Nanobody substitutions against a Roseobacteraceae solute binding protein

The target is a family 3 bacterial extracellular solute binding protein from Roseobacteraceae. Its site consists mostly of loops and strands, with acidic side chains beside a stretch rich in proline and glycine. All structures and outcomes here are computed, and nothing is measured.

Target sequence: MTRAGASKRVISDHLTNFMQAASAEVKQHDTEIARRMSAALSADQSQPPVLAPARVPACHILPELMSAPETDLMSLLAECSDTLHWREAGFGKLPAQAVQKLAVTELIGPDALFPNPDIRIGLLIQGDGFHYPKHHHAAEELYLILKGTAFWSVENKAHTPRAPGGFVHHKSHQPHSIVTVDEPMLALWGWVGDVDGSSYSV

Starting nanobody (VHH): QVQLQESGGGLVQAGGSLRLSCTTSGFTFSIYQISWFRQAPGEEREFVGRIKTRDGDTRYADSVKGRFTISRDNAKNTFYLQMNSLKTEDTAVYYCAAILRRGDEFYWGQGTQVTVSS

This is the structural model for those sequences.
Amino acid sequence: MTRAGASKRVISDHLTNFMQAASAEVKQHDTEIARRMSAALSADQSQPPVLAPARVPACHILPELMSAPETDLMSLLAECSDTLHWREAGFGKLPAQAVQKLAVTELIGPDALFPNPDIRIGLLIQGDGFHYPKHHHAAEELYLILKGTAFWSVENKAHTPRAPGGFVHHKSHQPHSIVTVDEPMLALWGWVGDVDGSSYSV
Amino acid sequence: QVQLQESGGGLVQAGGSLRLSCTTSGFTFSIYQISWFRQAPGEEREFVGRIKTRDGDTRYADSVKGRFTISRDNAKNTFYLQMNSLKTEDTAVYYCAAILRRGDEFYWGQGTQVTVSS
């Protein structure tokens, strides 16, 4: 009797620990979207991840982001970052310059490691010295910054800084952009409402 | 109440030096980062440099790298911007900004004028 190499993948203890810790951190933001994100992150995942690890060009940023973690949450992420499935940001709508500077991974969602039709939860990385162009989408969105200080604009207002532990909340179709200067940035993000990526617009 | 107070600006000849101070008071949460920005007339605020309070890590804009140094004195709740080899292009109002451990709060100082004459 063979131990088949086709045994199912299992969620790592490190990824589980990260998702539980992220759930607790997100819950500190007193909004319905934060409560929904927290609930999804803390739910027991009885099924294995459905996607294999993957990288895209912007993933060259990951070693810097994962080095010398400043928080317990970042320590947990650093221990499981090699299990994540990265893709290009922007649903095909961003300019070519974004390929080396932006990537997302989805932990929970329609096309994520753990399928869910009603919510998307993922990570965004943005390399230093880059302006993520103004964009919007139908989904309501909440960011929790995990590493790096970047400058955020919501509703065409002036860019203001956000640092780790900060939240940025975007209502449906609210325009927003992100500027990195001296260092890269990593954030957890969530989408609720109309989570179809086809509404994403630059 | 929360307060950031810049001081140390003034008129200086090109090639000279100034040290700016940013004194902090009234913060109920720890400051995560102090950043320095500058703004010339008609322009947007430009990043100059920053220091993280946990480990003292610093970064600087390319235009000032090697000439400017950020430091701190915890006993005085004060952060410094040492500016050496000043150029006329460094003429601006200089602002410090405190970003708190809560991450979504920040405070600007009032600014201090630096004028570099040739």
């Amino acid at each position: 009797m063979t131990r088949a190499g086709a045994s199912k993948r299992v969620i790592s203890d490190h990824l589980t620990n990260f998702m539980q810790a992220a759930s607790a951190e997100v819950k500190q933001h007193d909004t319905e979207i934060a409560r929904r994100m927290s609930a999804a992150l803390s739910a027991d995942q009885s099924q294995p991840p459905v996607l294999a690890p993957a990288r895209v060009p912007a993933c060259h940023i990951l070693p810097e982001l994962m080095s010398a973690p400043e928080t317990d949450l970042m320590s947990l992420l650093a221990e499981c970052s090699d299990t994540l499935h990265w893709r290009e940001a922007g649903f095909g709508k961003l300019p070519a310059q974004a390929v080396q500077k932006l990537a997302v991974t989805e932990l929970i969602g329609p096309d994520a490691l753990f399928p869910n039709p009603d919510i998307r939860i993922g990570l965004l990385i943005q390399g230093d010295g880059f302006h993520y162009p103004k964009h919007h989408h139908a989904a309501e969105e909440l960011y929790l910054i995990l590493k790096g200080t970047a400058f955020w604009s919501v509703e065409n207002k002036a860019h203001t800084p956000r640092a780790p532990g900060g939240f940025v909340h975007h209502k449906s179709h609210q325009p927003h952009s992100i500027v990195t200067v001296d260092e890269p940035m990593l954030a957890l993000w969530g989408w609720v409402g109309d989570v179809d990526g086809s509404s994403y617009s630059v | 109440q929360v307060q950031l107070q810049e001081s140390g600006g003034g008129l200086v000849q090109a090639g000279g030096s100034l040290r700016l101070s940013c004194t902090t008071s009234g913060f109920t949460f720890s400051i995560y980062q102090i950043s320095w920005f500058r703004q010339a007339p008609g322009e947007e605020r430009e990043f100059v440099g920053r220091i993280k309070t946990r480990d003292g890590d610093t970064r600087y804009a390319d235009s000032v790298k090697g000439r400017f140094t950020i430091s701190r004195d915890n006993a005085k709740n004060t952060f410094y911007l040492q500016m050496n080899s000043l150029k006329t292009e460094d003429t601006a109002v200089y602002y410090c900004a405190a970003i708190l451990r809560r991450g979504d709060e920040f405070y600007w100082g009032q600014g201090t004028q630096v004028t570099v004459s040739s």

Numbering is sequential along each chain, without an antibody scheme. In the starting model, the binder's CDR2 residues Arg50, Lys52, Arg54 and Arg59 meet target Glu64, Glu70, Asp182 and Glu183, while CDR3 lies along the target segment around Pro161. Each round alters the reference, meaning the best design so far, initially the starting nanobody.

Round 1. Y32P+G103K+F106M is predicted to weaken binding greatly. In the reference, binder Tyr32 hydrogen-bonds to target Glu70 and rests against Ala163 and Pro164. Binder Gly103 shares a backbone hydrogen bond with target Ala163, and binder Phe106 covers target Thr160 and Pro161. The variant cannot be placed reliably, so the loss of two aromatic rings and a flexible glycine is only a possible explanation.

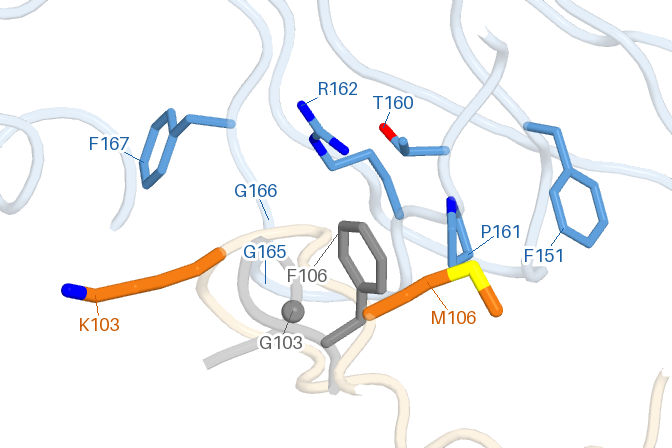
G103K and F106M overlaid on the reference pose, with old side chains gray, new ones orange, and target residues including Thr160, Pro161 and Arg162 blue. Dashes in these pictures mark polar contacts in a single prediction; the text follows the consensus of the predictions, so the two can differ.

Round 2. R54H+D104W+F106M gives a far poorer predicted binder. Binder Arg54 originally hydrogen-bonds to the backbone of target Glu70, which a shorter histidine may not reach, and binder Asp104 only grazes target Arg162, Gly166 and Phe167. No dependable pose emerges. F106M recurs here, but its own effect is not isolated.

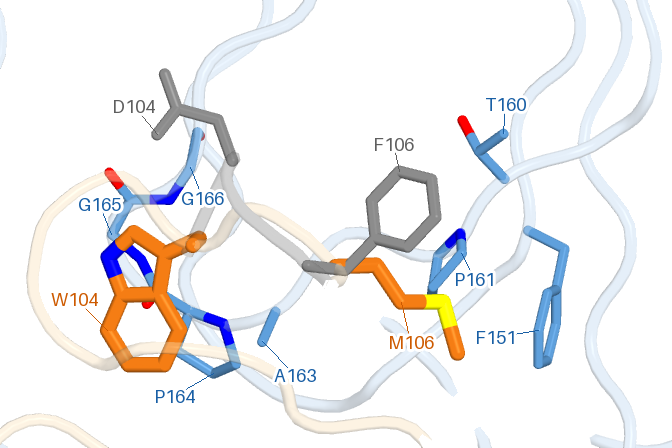
D104W and F106M on the reference pose, near target Phe151, Pro161 and Gly166.

Round 3. Q33N+R102H+D104E is expected to hurt badly. Binder Gln33 has a hydrogen bond to target Thr149, while binder Arg102 and Asp104 skim the region around target Gly166. Two substitutions keep their chemistry and change only length, so reach may matter, although the new contacts are uncertain.

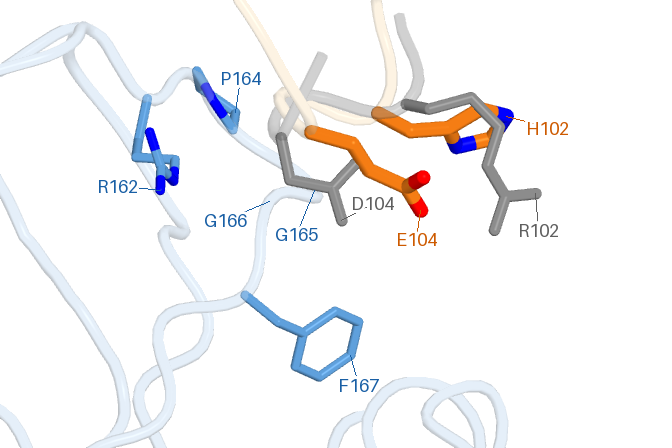
D104E and R102H on the reference pose, beside target Arg162, Gly165 and Gly166.

Round 4. K52N+I99W+G103Y is predicted to be deleterious. It removes the charge with which binder Lys52 bridges target Glu70 and Glu183. It also puts large rings where binder Ile99 meets target Pro161 and binder Gly103 bonds to target Ala163. Lost charge and crowding are both plausible, and the variant's placement is too uncertain to distinguish them.

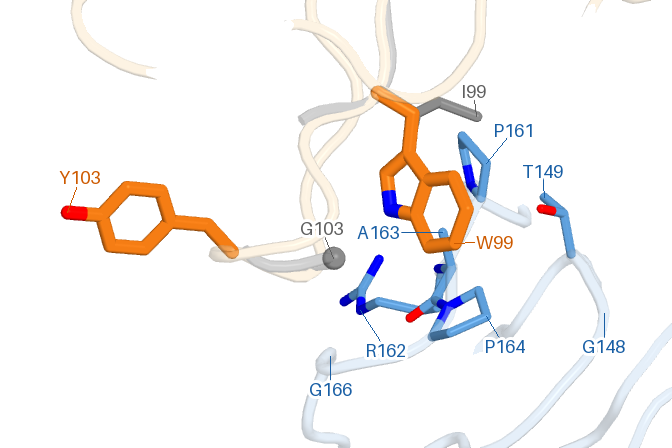
I99W and G103Y on the reference pose, with target Thr149, Pro161 and Ala163.

Round 5. L100V alone is predicted to weaken binding sharply. Binder Leu100 has no persistent target contact, yet the variant lacks a reliable pose, so contacts do not explain the result. A beta-branched valine may change the shape of CDR3.

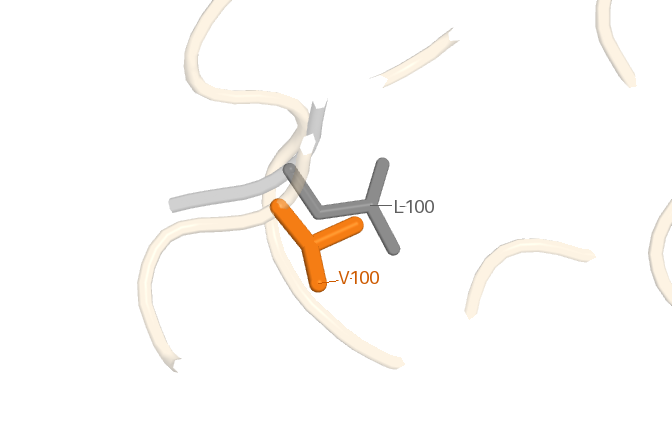
L100V, with no target residue close enough to draw.

Round 6. I99L is predicted to strengthen binding and becomes the reference. Binder Ile99 contacts only target Pro161, whereas Leu99 also reaches Thr149 and Ala163. Moving the branch one carbon outward seems to fit this largely nonpolar patch better. Binder Arg102 also gains a salt bridge to target Glu25 and settles against Gly165, hydrogen-bonding to its backbone. Binder Phe37 loses contact with target Phe151, as does binder Phe106 with target Thr160.

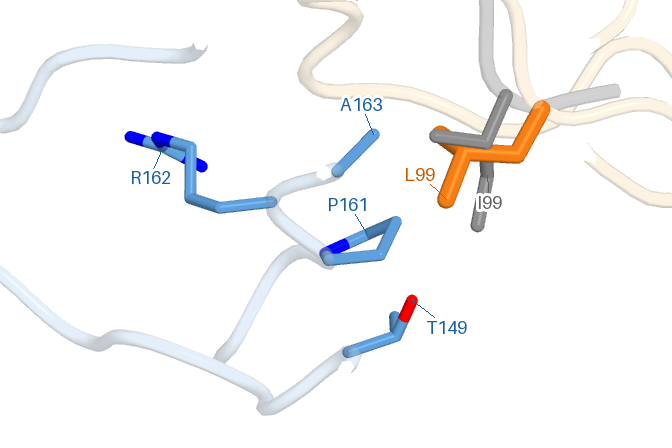
I99L among target Thr149, Pro161, Arg162 and Ala163.

Round 7. Against the new reference, R54N+L100I+R102L is a much poorer predicted binder. The binder gives up two arginines, one bonded to the backbone of target Glu70 and the other to target Glu25 and Gly165. Binder Leu100, which now brushes target Ala163, again becomes beta-branched. That echoes round 5, but no trustworthy pose is available and the three effects remain entangled.

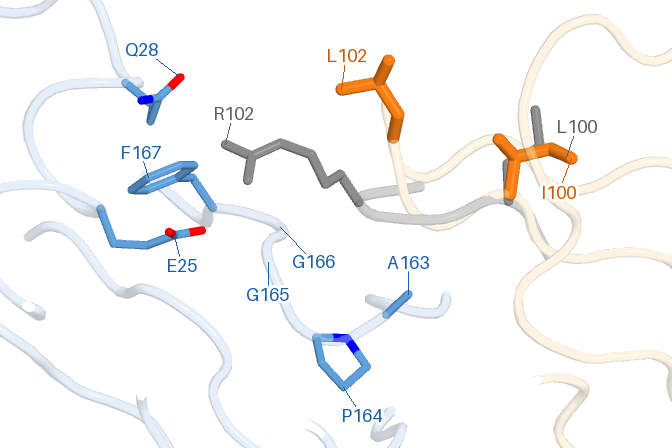
R102L and L100I on the reference pose, near target Glu25, Ala163 and Gly165.

Round 8. Q33Y+R50Q+R54E is predicted to be strongly deleterious. Beforehand, binder Gln33 bonds to target Thr149, binder Arg50 pairs with target Glu183, and binder Arg54 lies against target Glu70. The new arrangement is unresolved, but removing one positive charge and reversing another probably suits this acidic surface poorly.

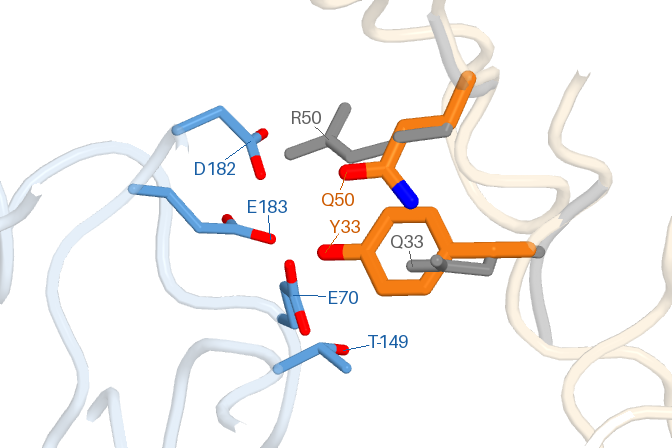
Q33Y and R50Q on the reference pose, with target Glu70, Thr149, Asp182 and Glu183.

Round 9. R102G is predicted to be about neutral and is not carried forward. Binder Arg102's links to target Glu25 and Gly165 give way to a backbone hydrogen bond between Gly102 and target Pro164. Glycine's flexibility may allow a main-chain contact that offsets the lost side chain.

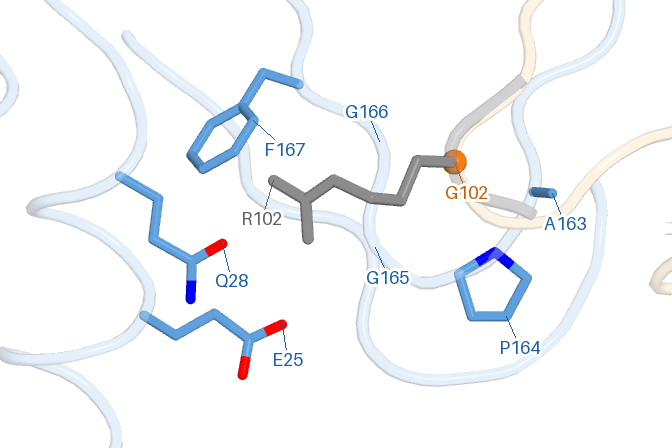
R102G beside target Glu25, Pro164 and Gly165.

Round 10. D104Y is expected to hurt considerably. In the reference, binder Asp104 rests against target Arg162, and with tyrosine the binder has no well-defined placement. The ring may be too bulky, or the negative charge near arginine may be useful even without a modelled salt bridge.

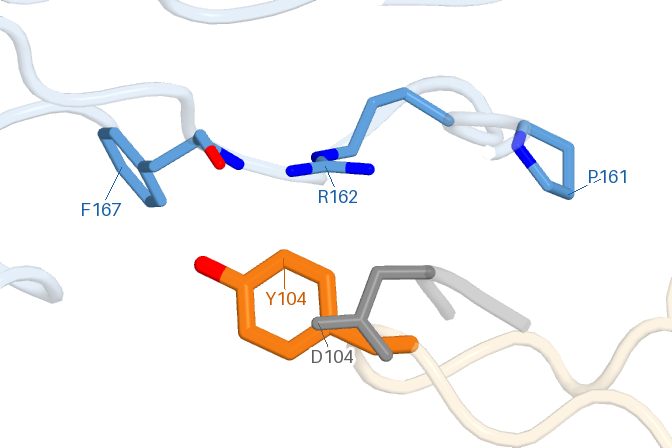
D104Y on the reference pose, near target Pro161, Arg162 and Phe167.

Round 11. With R102M, binding is predicted to weaken greatly. Methionine cannot reproduce binder Arg102's salt bridge to target Glu25, and the complex becomes uncertain. Since glycine is tolerated, losing that bridge is not a sufficient explanation. Methionine perhaps fails because it offers neither arginine's polar contacts nor glycine's backbone freedom.

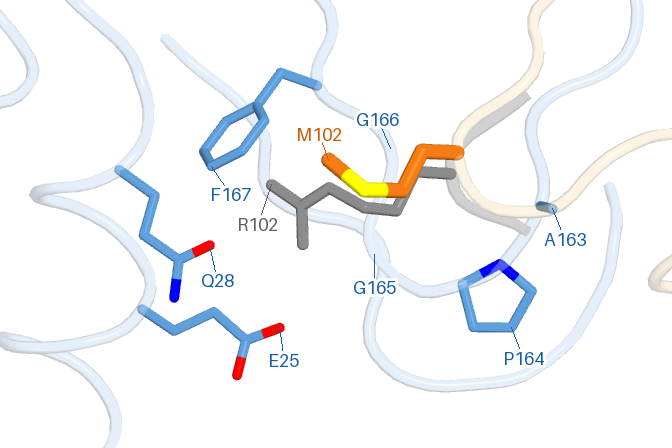
R102M with target Glu25, Gln28, Pro164 and Gly165.

Round 12. K52L makes a far poorer predicted binder. Binder Lys52 forms salt bridges with both target Glu70 and Glu183, and leucine can form neither. Although the variant has no convincing pose, this single substitution suggests that a positive charge between the two carboxylates is important.

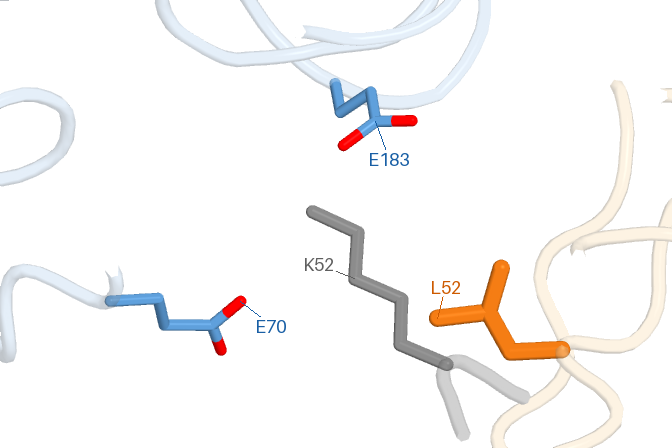
K52L beside target Glu70 and Glu183.

Round 13. L99Q+R102A+F106L is predicted to be highly deleterious. A polar amide replaces binder Leu99 at target Thr149, Pro161 and Ala163. The binder also loses the Arg102 charge facing target Glu25 and the Phe106 ring covering target Phe151 and Pro161. Any of these could contribute, and the replacement contacts cannot be assigned.

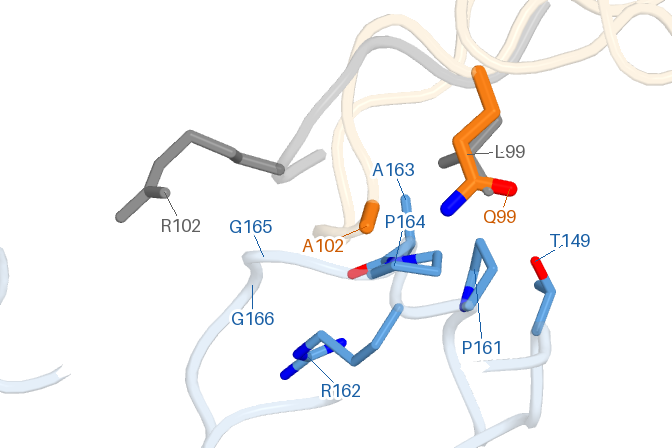
R102A and L99Q on the reference pose, with target Thr149, Pro161 and Gly165.

Round 14. Y32V+R59N+D104F is expected to hurt severely. Binder Arg59 normally bridges to target Glu64 and hydrogen-bonds to the Asp182 backbone, contacts that a short, neutral asparagine is unlikely to match. The binder also loses Tyr32's ring at target Ala163 and Pro164, and Asp104's charge beside target Arg162. The pose is unreliable, and no single cause stands out.

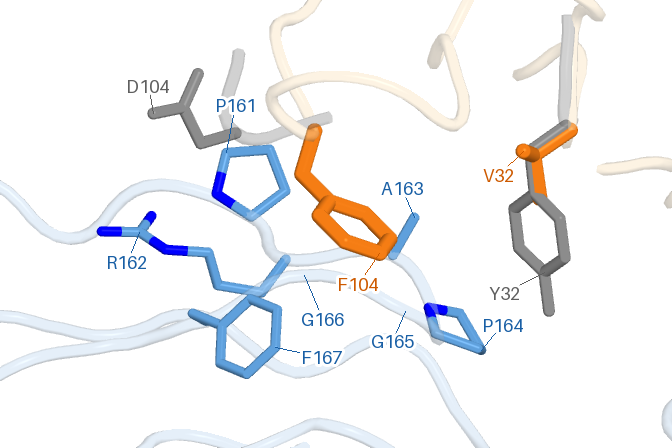
D104F and Y32V on the reference pose, near target Arg162, Ala163 and Pro164.

Round 15. D104L is predicted to weaken binding substantially. Leucine is closer in shape to binder Asp104 than tyrosine is, yet it also leaves the binder's placement in doubt. Aromatic bulk alone therefore seems insufficient to explain the sensitivity beside target Arg162.

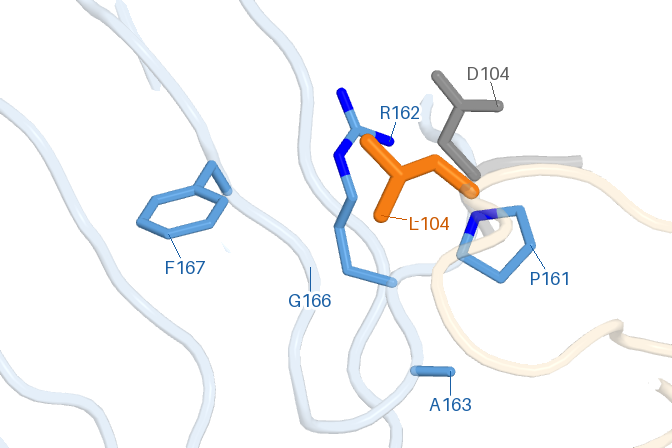
D104L on the reference pose, with target Arg162, Gly166 and Phe167.

Round 16. D104V is a much poorer predicted binder. Here the pose holds: binder Val104 still touches target Arg162, and binder Arg102 even gains a hydrogen bond to target Gln28. These contacts do not account for the decline. Together with tyrosine and leucine, valine suggests that aspartate's charge or polarity matters more than packing.

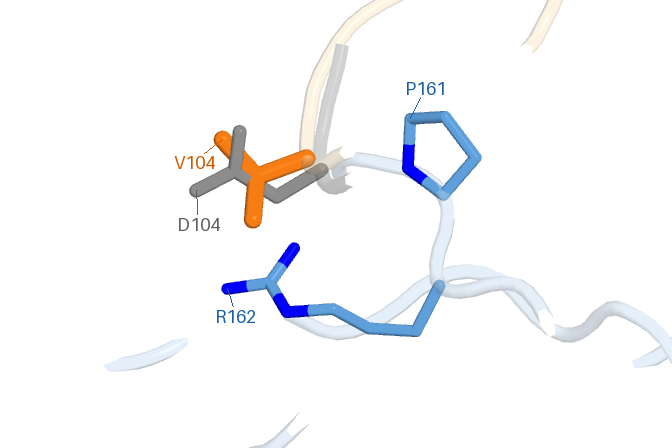
D104V next to target Pro161 and Arg162.

Round 17. D55N+R101W+R102G is predicted to be beneficial and becomes the reference. Binder Asp55 and Arg101 have no lasting target contacts, whereas Asn55 lightly touches target Ala68 and Glu70, and binder Trp101 lies against target Thr71 and Pro164. Binder Gly102 again trades contacts with target Glu25 and Gly165 for a backbone bond to Pro164, while binder Tyr32 loses its hydrogen bond to target Glu70. Since R102G alone is about neutral, the gain may come from tryptophan packing, from removing a negative charge near Glu70, or from the combination.

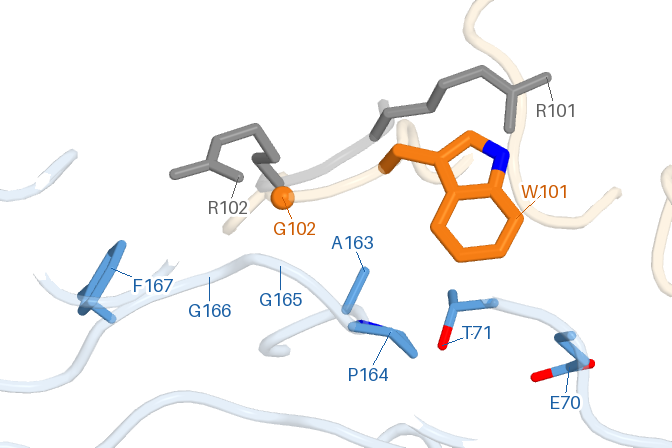
R102G and R101W with target Glu70, Thr71, Pro164 and Gly165.

The best design overall carries D55N+I99L+R101W+R102G. It is a far better predicted binder than the start, with moderate confidence in its modelled interface.

Final sequence: QVQLQESGGGLVQAGGSLRLSCTTSGFTFSIYQISWFRQAPGEEREFVGRIKTRNGDTRYADSVKGRFTISRDNAKNTFYLQMNSLKTEDTAVYYCAALLWGGDEFYWGQGTQVTVSS

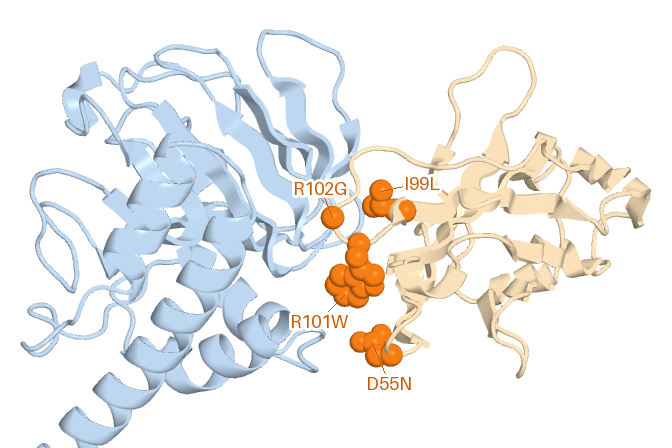
The whole final complex, with the target pale blue, the binder pale orange, and side chains that differ from the start as orange spheres.

The predictions favor a binder with positive side chains facing target Glu64, Glu70, Asp182 and Glu183. Binder Lys52 has the most direct support, while Arg50, Arg54 and Arg59 are implicated by contacts and combined substitutions. Around target Pro161 and Pro164, the models favor leucine at binder position 99, accompanied by aromatic Tyr32, Trp101 and Phe106, none of which is tested alone. Binder Gly102 and Gly103 supply backbone hydrogen bonds, although arginine serves about equally at 102 in the single comparison.

The predictions also favor keeping binder Asp104 beside target Arg162, and Leu100 despite its minimal contact. They argue against stripping positive charge from CDR2, hydrophobic residues at binder position 104, methionine at 102 and valine at 100.